Student: How does a small helical binder hold a surface where greasy side chains lie among so many arginines and aspartates? My target is a DNA-binding MarR family transcriptional regulator from Sphingomicrobium, possibly just one domain of it.

Target: MGVNSSGEVIRLDGFLPYKLILLADRLSRRITSIAREEGDLTLSEWRVMAAVADRPGRTANEVVAITPMDKGVVSRSVRTLIDRGLLRREASDADGRLAHLYLTDAGGSAYEAVASKILLVDRQVREALPEEGYGAIEKGLDEMLRTLR

Starting minibinder: NVWDLLMELIQLQEADNDLDSLLAEIRRRGRARGGMTREEEEAARALRRAREAVQERAREVRQELERMGQQ

The two are predicted to dock like this:
């Protein structure tokens, strides 16, 4: 166990960022497995589809803004999803370079298959927590995100 | 130190996602053309090997972090 630059020792067992990073890793691996098994999707492709399902008509730049993916990853994922017939783009009426993204009917079906299994993971987490525990965690995470913006 | 391992794990996850995206692009091009070229096959093999190395290192980092968290 190393000592930080101020000479203090971080106790990992009570250090929230350690737990959050490990939890994010476990969730990411579970979601990656579900996306591959249920939709033949990479994690990046799933994230694009989820962003578009959340708000139909998002541009690729808007997807980049709300995901942990860079523009190159988003661009490749969008191209693959369009070629697979899961996503479509429509040009903006005012600026032909702005393309708005929508799930196709096939994309919507693939989204639902993956989303339904991800919701089972969420339910599993809810059931493992004490009464009101999920809500307290949710509220605490919202506050932490606001504090660390 | 612990912070270095946490940052490495985040970076390894990003690398794995990037490599998977590149593999998906190569496979997409091959399907559209009816098969991959020799160069694309070689690139895909190199990307799969790189992914395996990234995943193995991520596994090692996770094990070390778990060991440290139990102390």
């Amino acid at each position: 166990m190393g000592v930080n630059s101020s000479g203090e020792v971080i106790r990992l067992d009570g250090f929230l960022p350690y737990k959050l990073i490990l939890l994010a890793d476990r969730l990411s691996r579970r979601i990656t497995s579900i996306a591959r098994e249920e939709g033949d999707l990479t994690l990046s492709e799933w994230r694009v589809m989820a962003a578009v399902a959340d708000r139909p008509g998002r541009t690729a730049n808007e997807v980049v803004a709300i995901t942990p993916m860079d523009k190159g990853v988003v661009s490749r994922s969008v191209r693959t999803l369009i070629d697979r017939g899961l996503l479509r783009r429509e040009a903006s009426d005012a600026d032909g370079r702005l393309a708005h993204l929508y799930l196709t009917d096939a994309g919507g079906s693939a989204y639902e298959a993956v989303a339904s299994k991800i919701l089972l993971v969420d339910r599993q987490v809810r059931e493992a927590l004490p009464e009101e525990g999920y809500g307290a965690i949710e509220k605490g995470l919202d506050e932490m995100l606001r504090t660390l913006r | 130190n612990v912070w270095d391992l946490l940052m490495e794990l985040i970076q390894l996850q990003e690398a794995d996602n990037d490599l998977d995206s590149l593999l998906a692009e190569i496979r997409r091009r091959g399907r559209a053309r009816g098969g991959m070229t020799r160069e694309e096959e070689e690139a895909a093999r190199a990307l799969r090997r790189a992914r395996e190395a990234v995943q193995e290192r991520a596994r090692e980092v996770r094990q070390e972090l778990e060991r440290m968290g139990q102390q």

Tutor: It has to cover nonpolar groups without stranding charged ones away from water or a partner. Every structure here is a prediction, and each effect on binding comes from calculation rather than experiment.

Student: What does the replacement N1Q do to the starting binder?

Tutor: The modelled interface is essentially unchanged. Position 1 lies in a loop, where neither asparagine nor glutamine keeps steady contact with the target. Elsewhere, binder Asn17 settles against target Leu43, without evident benefit. The starting sequence remains the best design so far.

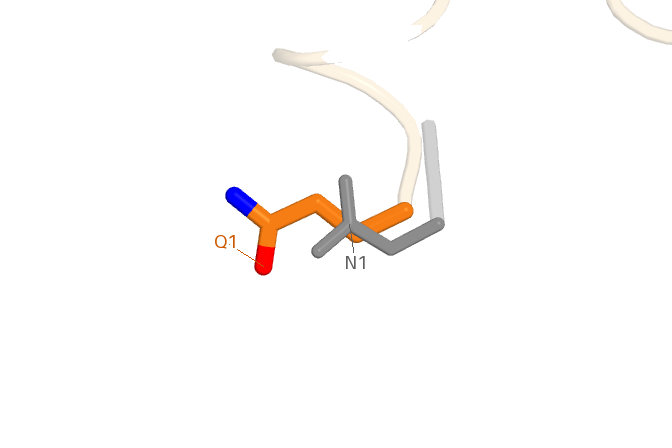
N1Q, with no target residue near enough to draw; close-ups show the old side chain in gray, the new one in orange and target residues in blue. Each close-up shows one of several predicted models, with close polar atoms joined by dashes; some don't hold up in repeat predictions, and the text doesn't count them.

Student: What about L6E with E66D?

Tutor: The pair is predicted to weaken binding greatly. Leu6, in the binder's first helix, rests on target Tyr18 and Ile21, while Glu66, in its second, forms a salt bridge with target Arg26. The variant has no reliable placement. A charge on the nonpolar patch or a shorter reach toward the arginine could each hurt, and this design cannot separate them.

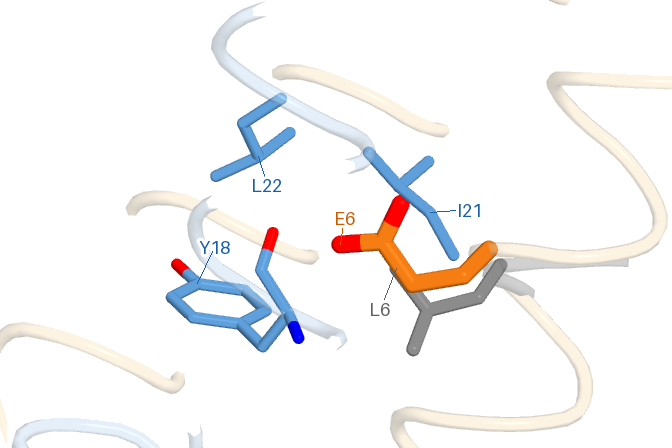
L6E, overlaid on the earlier pose, with target Tyr18, Ile21 and Leu22.

Student: And S21G?

Tutor: The modelled interface deteriorates. Binder Ser21, in the first helix, hydrogen-bonds to target Arg76. Glycine lacks the hydroxyl and tends to loosen helices, either of which might explain why the variant's position becomes uncertain.

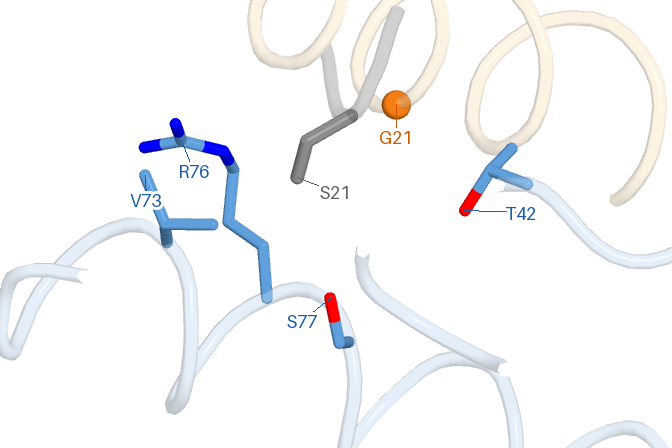
S21G with target Thr42, Val73, Arg76 and Ser77.

Student: How do R62L and L65M fare together?

Tutor: Predicted binding stays about level, so neither is kept. In the binder's second helix, Arg62 forms a salt bridge with target Asp25 but lies near the like charge of Arg29. Binder Leu65 touches target Leu22 and makes a backbone hydrogen bond to Tyr18.

In the variant, the binder shifts: Leu62 meets target Tyr18, and Met65 meets Leu12 and Tyr18. Binder Glu14 gains a salt bridge to target Arg47, while binder Asp20 leaves target Thr42. Gains and losses seem to cancel.

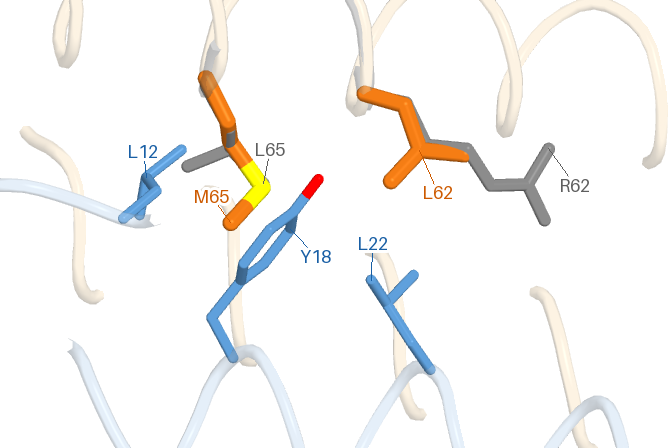
R62L and L65M with target Leu12, Tyr18 and Leu22, the old binder overlaid on the new pose.

Student: What happens with L6F?

Tutor: It is predicted to weaken binding. Leucine's packing on target Tyr18 and Ile21 gives way to an uncertain pose. Phenylalanine is also hydrophobic, so I infer that shape matters here, and a rigid ring may fit poorly.

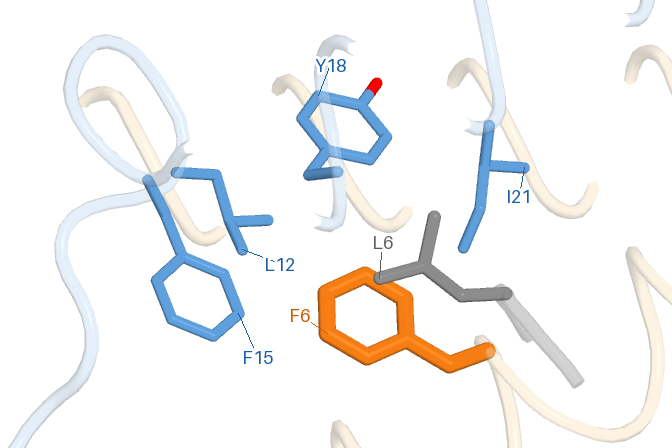
L6F with target Leu12, Phe15, Tyr18 and Ile21.

Student: And S21W?

Tutor: The modelled interface deteriorates, leaving no dependable pose. Tryptophan removes the hydroxyl that bonds to target Arg76 and adds considerable bulk. Taken with glycine, this suggests a position suited to a small hydrogen-bonding side chain.

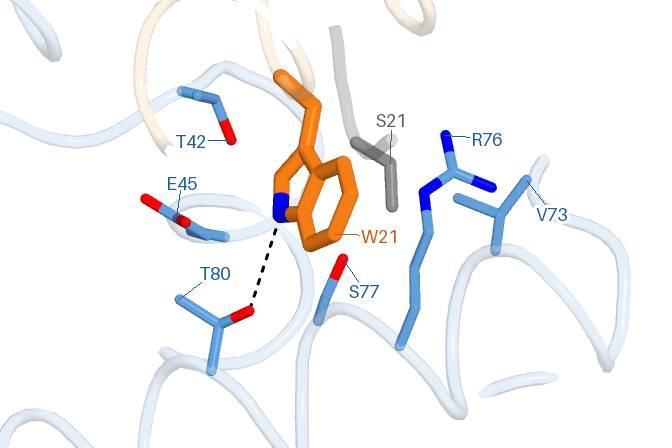
S21W with target Thr42, Glu45, Val73, Arg76, Ser77 and Thr80.

Student: What does L6E do alone?

Tutor: Predicted binding weakens sharply, and the binder cannot be placed with confidence. Glutamate probably pays heavily for shedding water where leucine lay against target Tyr18 and Ile21. This replacement suffices to account for the earlier pair's loss, leaving the effect of E66D unknown.

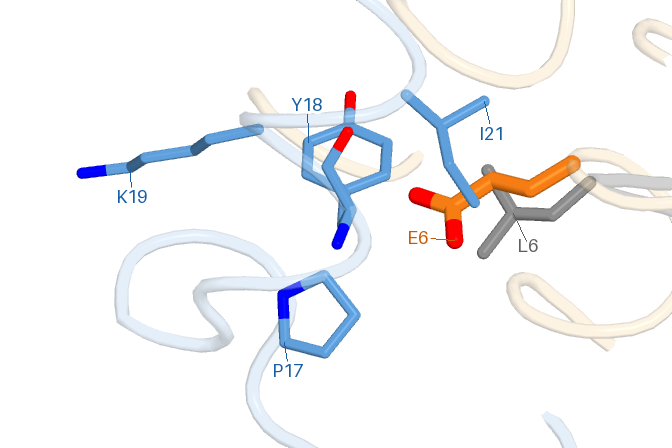
L6E, overlaid on the earlier pose, with target Pro17, Tyr18, Lys19 and Ile21.

Student: How about N17K?

Tutor: That is predicted to weaken binding. Asn17, in the binder's first helix, only grazes target Leu43, Ser44 and Arg47. The lysine variant has no trustworthy pose, though a long, positive side chain near that arginine is a plausible liability.

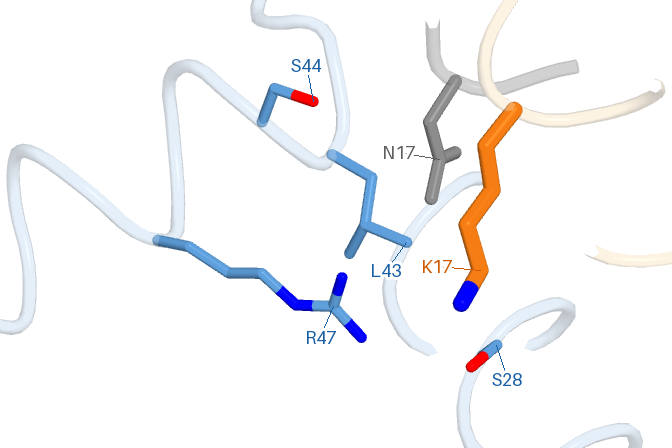
N17K with target Ser28, Leu43, Ser44 and Arg47.

Student: What does R28Y do?

Tutor: The modelled interface improves, making this the best design so far. Arg28, in the binder's first helix, touches target Thr80 and forms a salt bridge with Asp83, but sits close to positive Arg79. Tyrosine gives up the bridge, packs against target Thr80 and Arg84, and hydrogen-bonds to Asp40 and Arg84. Binder Asn17 also comes to rest on target Leu43.

A neutral ring probably suits these mixed charges because it avoids repulsion while its hydroxyl can both donate and accept hydrogen bonds.

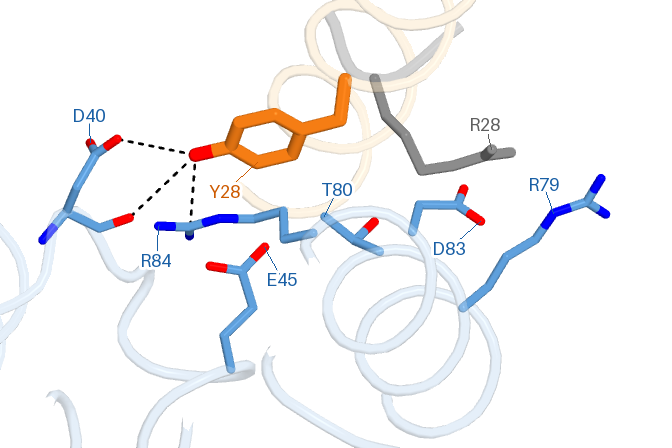
R28Y with target Asp40, Glu45, Arg79, Thr80, Asp83 and Arg84.

Student: With Tyr28 in place, what about R62F and L65V?

Tutor: Together they are predicted to weaken binding severely, and no convincing pose emerges. Phenylalanine cannot reproduce binder Arg62's salt bridge to target Asp25, and valine may fall short of target Leu22, which Leu65 reaches. The leucine and methionine pair lost that bridge harmlessly, so side-chain shape may matter more, but neither replacement can be singled out.

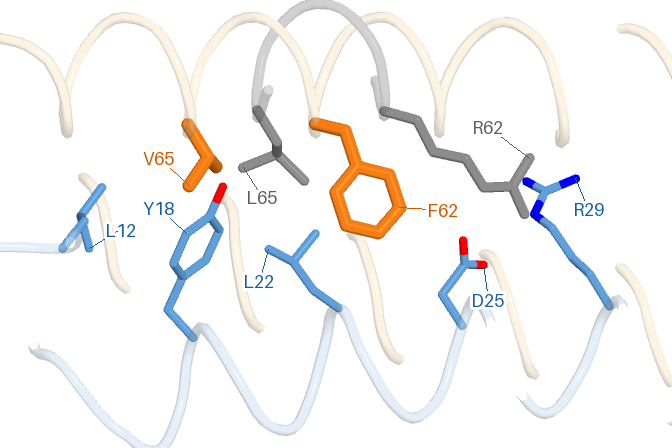
R62F and L65V with target Leu12, Tyr18, Leu22, Asp25 and Arg29.

Student: And L65R?

Tutor: The modelled interface deteriorates badly. Binder Leu65 lies by target Tyr18 and Leu22, nonpolar surroundings that presumably offer little to arginine's charge. The variant's placement is too uncertain to show new contacts.

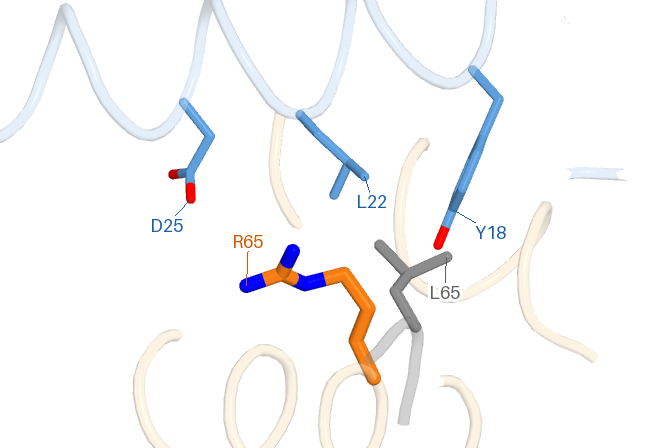
L65R with target Tyr18, Leu22 and Asp25.

Student: What comes of L9P with E25K?

Tutor: Binding is predicted to weaken greatly. In the binder's first helix, Leu9 leans on target Asp25, and Glu25 on target Arg76. Proline can break a helix, and lysine brings positive charge toward target Arg76 and Arg79. Either could explain why the pose is no longer well defined.

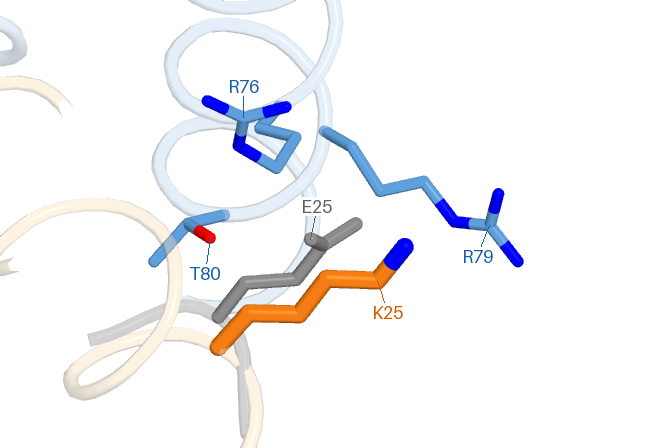
E25K with target Arg76, Arg79 and Thr80.

Student: How does L65Y fare?

Tutor: The modelled interface deteriorates markedly, with no secure pose. Tyrosine may be too broad for the space leucine fills beside target Tyr18 and Leu22. Across the variants, binder position 65 seems to prefer a flexible, nonpolar side chain of about leucine's size.

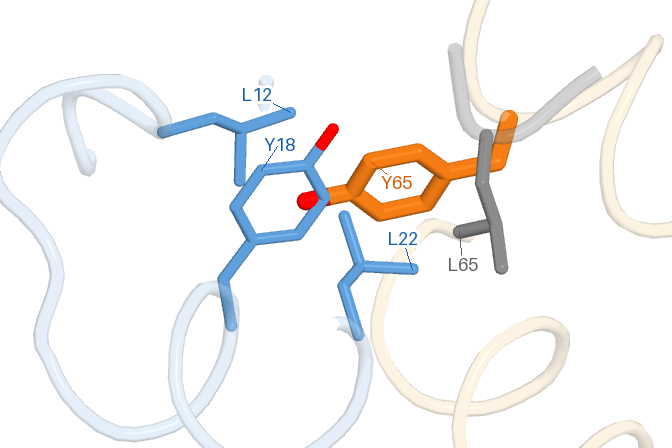
L65Y, overlaid on the earlier pose, with target Leu12, Tyr18 and Leu22.

Student: What about W3L with I10K?

Tutor: This design is predicted to weaken binding. In the binder's first helix, Trp3 covers target Phe15, and Ile10 meets target Ile21. Neither new side chain maintains contact. Lost hydrophobic packing is the likely cost, although each replacement's share is unknown.

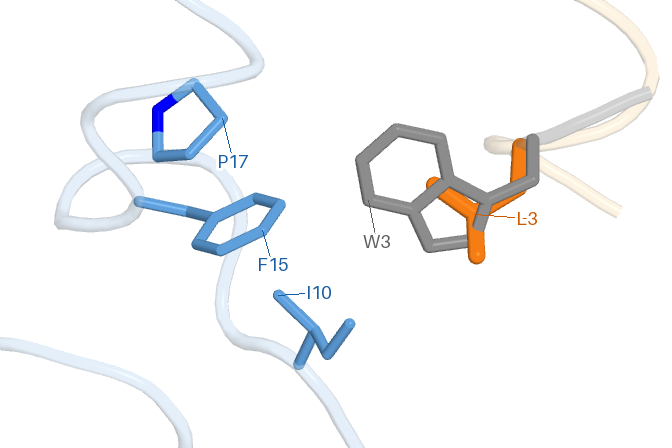
W3L with target Ile10, Phe15 and Pro17.

Student: And N17V?

Tutor: It is predicted to strengthen binding, and joins Tyr28 in the best design so far. Binder Asn17 rested on target Leu43, whereas valine rests on Ser44. That exchange hardly explains the gain. Perhaps a compact, uncharged side chain is easier to bury here than an amide or lysine's charge.

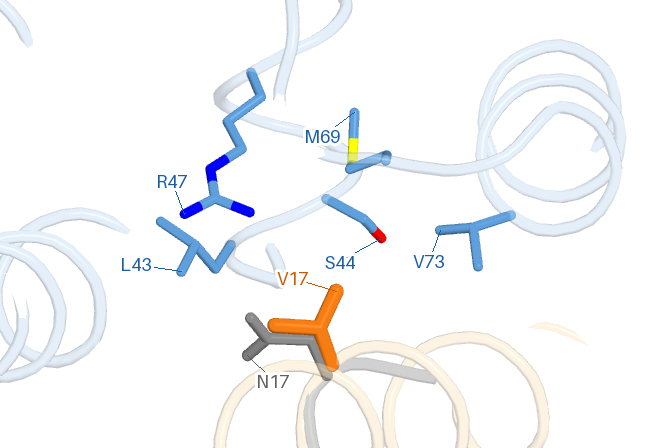
N17V with target Leu43, Ser44, Arg47, Met69 and Val73.

Student: What does E25Q change?

Tutor: The modelled interface holds about steady, so glutamate stays. In the current design, binder Glu25 lies against target Arg76 and forms a salt bridge with Arg79. Glutamine keeps the packing but loses the bridge, suggesting that this charge pair contributes little overall.

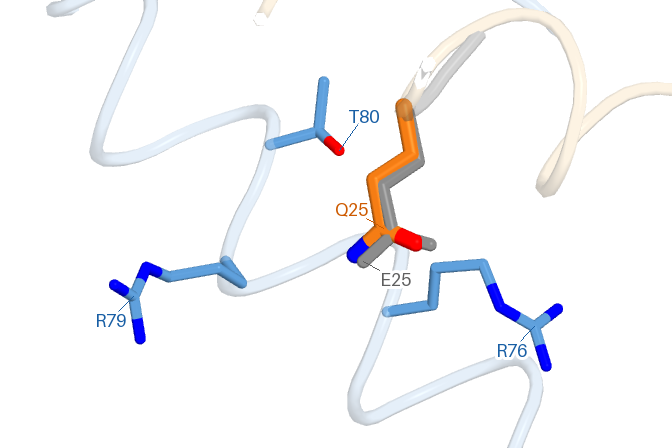
E25Q with target Arg76, Arg79 and Thr80.

Student: And D20Q?

Tutor: The modelled interface deteriorates. Asp20, in the binder's first helix, touches target Thr42 and now forms a salt bridge with Arg36. Glutamine retains only the Thr42 contact. Binder Val17 also leaves target Ser44, and binder Arg51 is no longer close to the like charge of target Arg36. That relief is apparently insufficient, so this salt bridge seems worth more than the one at position 25.

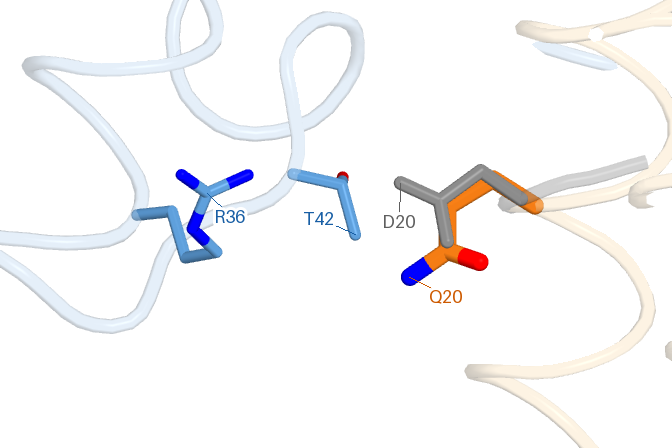
D20Q with target Arg36 and Thr42.

Student: What happens with L22R and A32R?

Tutor: The pair is predicted to strengthen binding, and both are kept. Each sits in the binder's first helix. Ala32 had no lasting contact, whereas Arg32 packs against target Asp83 and forms a salt bridge, restoring the pairing lost with Arg28. Binder Arg22 touches target Arg76 as leucine did, but brings like charges together, and binder Asp18 now approaches negative target Asp70. The new bridge is the more obvious benefit, yet neither replacement appears alone, so credit belongs to the pair.

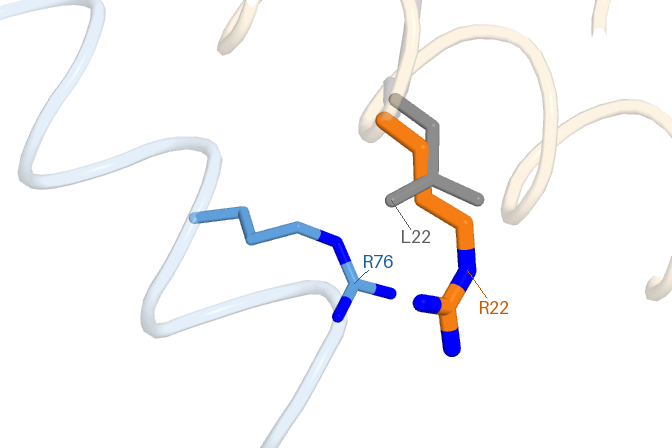
L22R with target Arg76.

Student: Which design is best overall?

Tutor: The one combining N17V, L22R, R28Y and A32R. It is predicted to bind far more strongly than the starting sequence, with a confidently modelled interface.

Final binder: NVWDLLMELIQLQEADVDLDSRLAEIRYRGRRRGGMTREEEEAARALRRAREAVQERAREVRQELERMGQQ

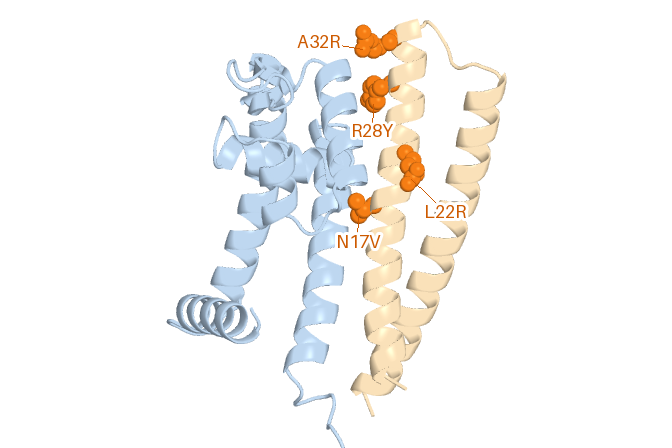
The whole final complex, with the target pale blue, the binder pale orange and side chains that differ from the start as orange spheres.

Student: So what does this target want from a binder?

Tutor: The predictions favor hydrophobic cover for target Phe15, Tyr18, Ile21 and Leu22, supplied by binder Trp3, Leu6, Ile10 and Leu65. Leucine suits positions 6 and 65, where the charged and aromatic replacements fare poorly.

On the polar stretch, they favor compact valine at binder position 17, aspartate at 20 for target Arg36, serine at 21 for target Arg76, and tyrosine at 28 for target Asp40 and Arg84. Arginines at binder positions 22 and 32 are favored together, with the latter reaching target Asp83.

Salt bridges appear unequal in value: binder position 25 tolerates glutamine, and Arg62 can give way to leucine when methionine occupies 65. The predictions argue against lysine at 17, glycine or tryptophan at 21, removing the charge at 20, and combining proline at 9 with lysine at 25.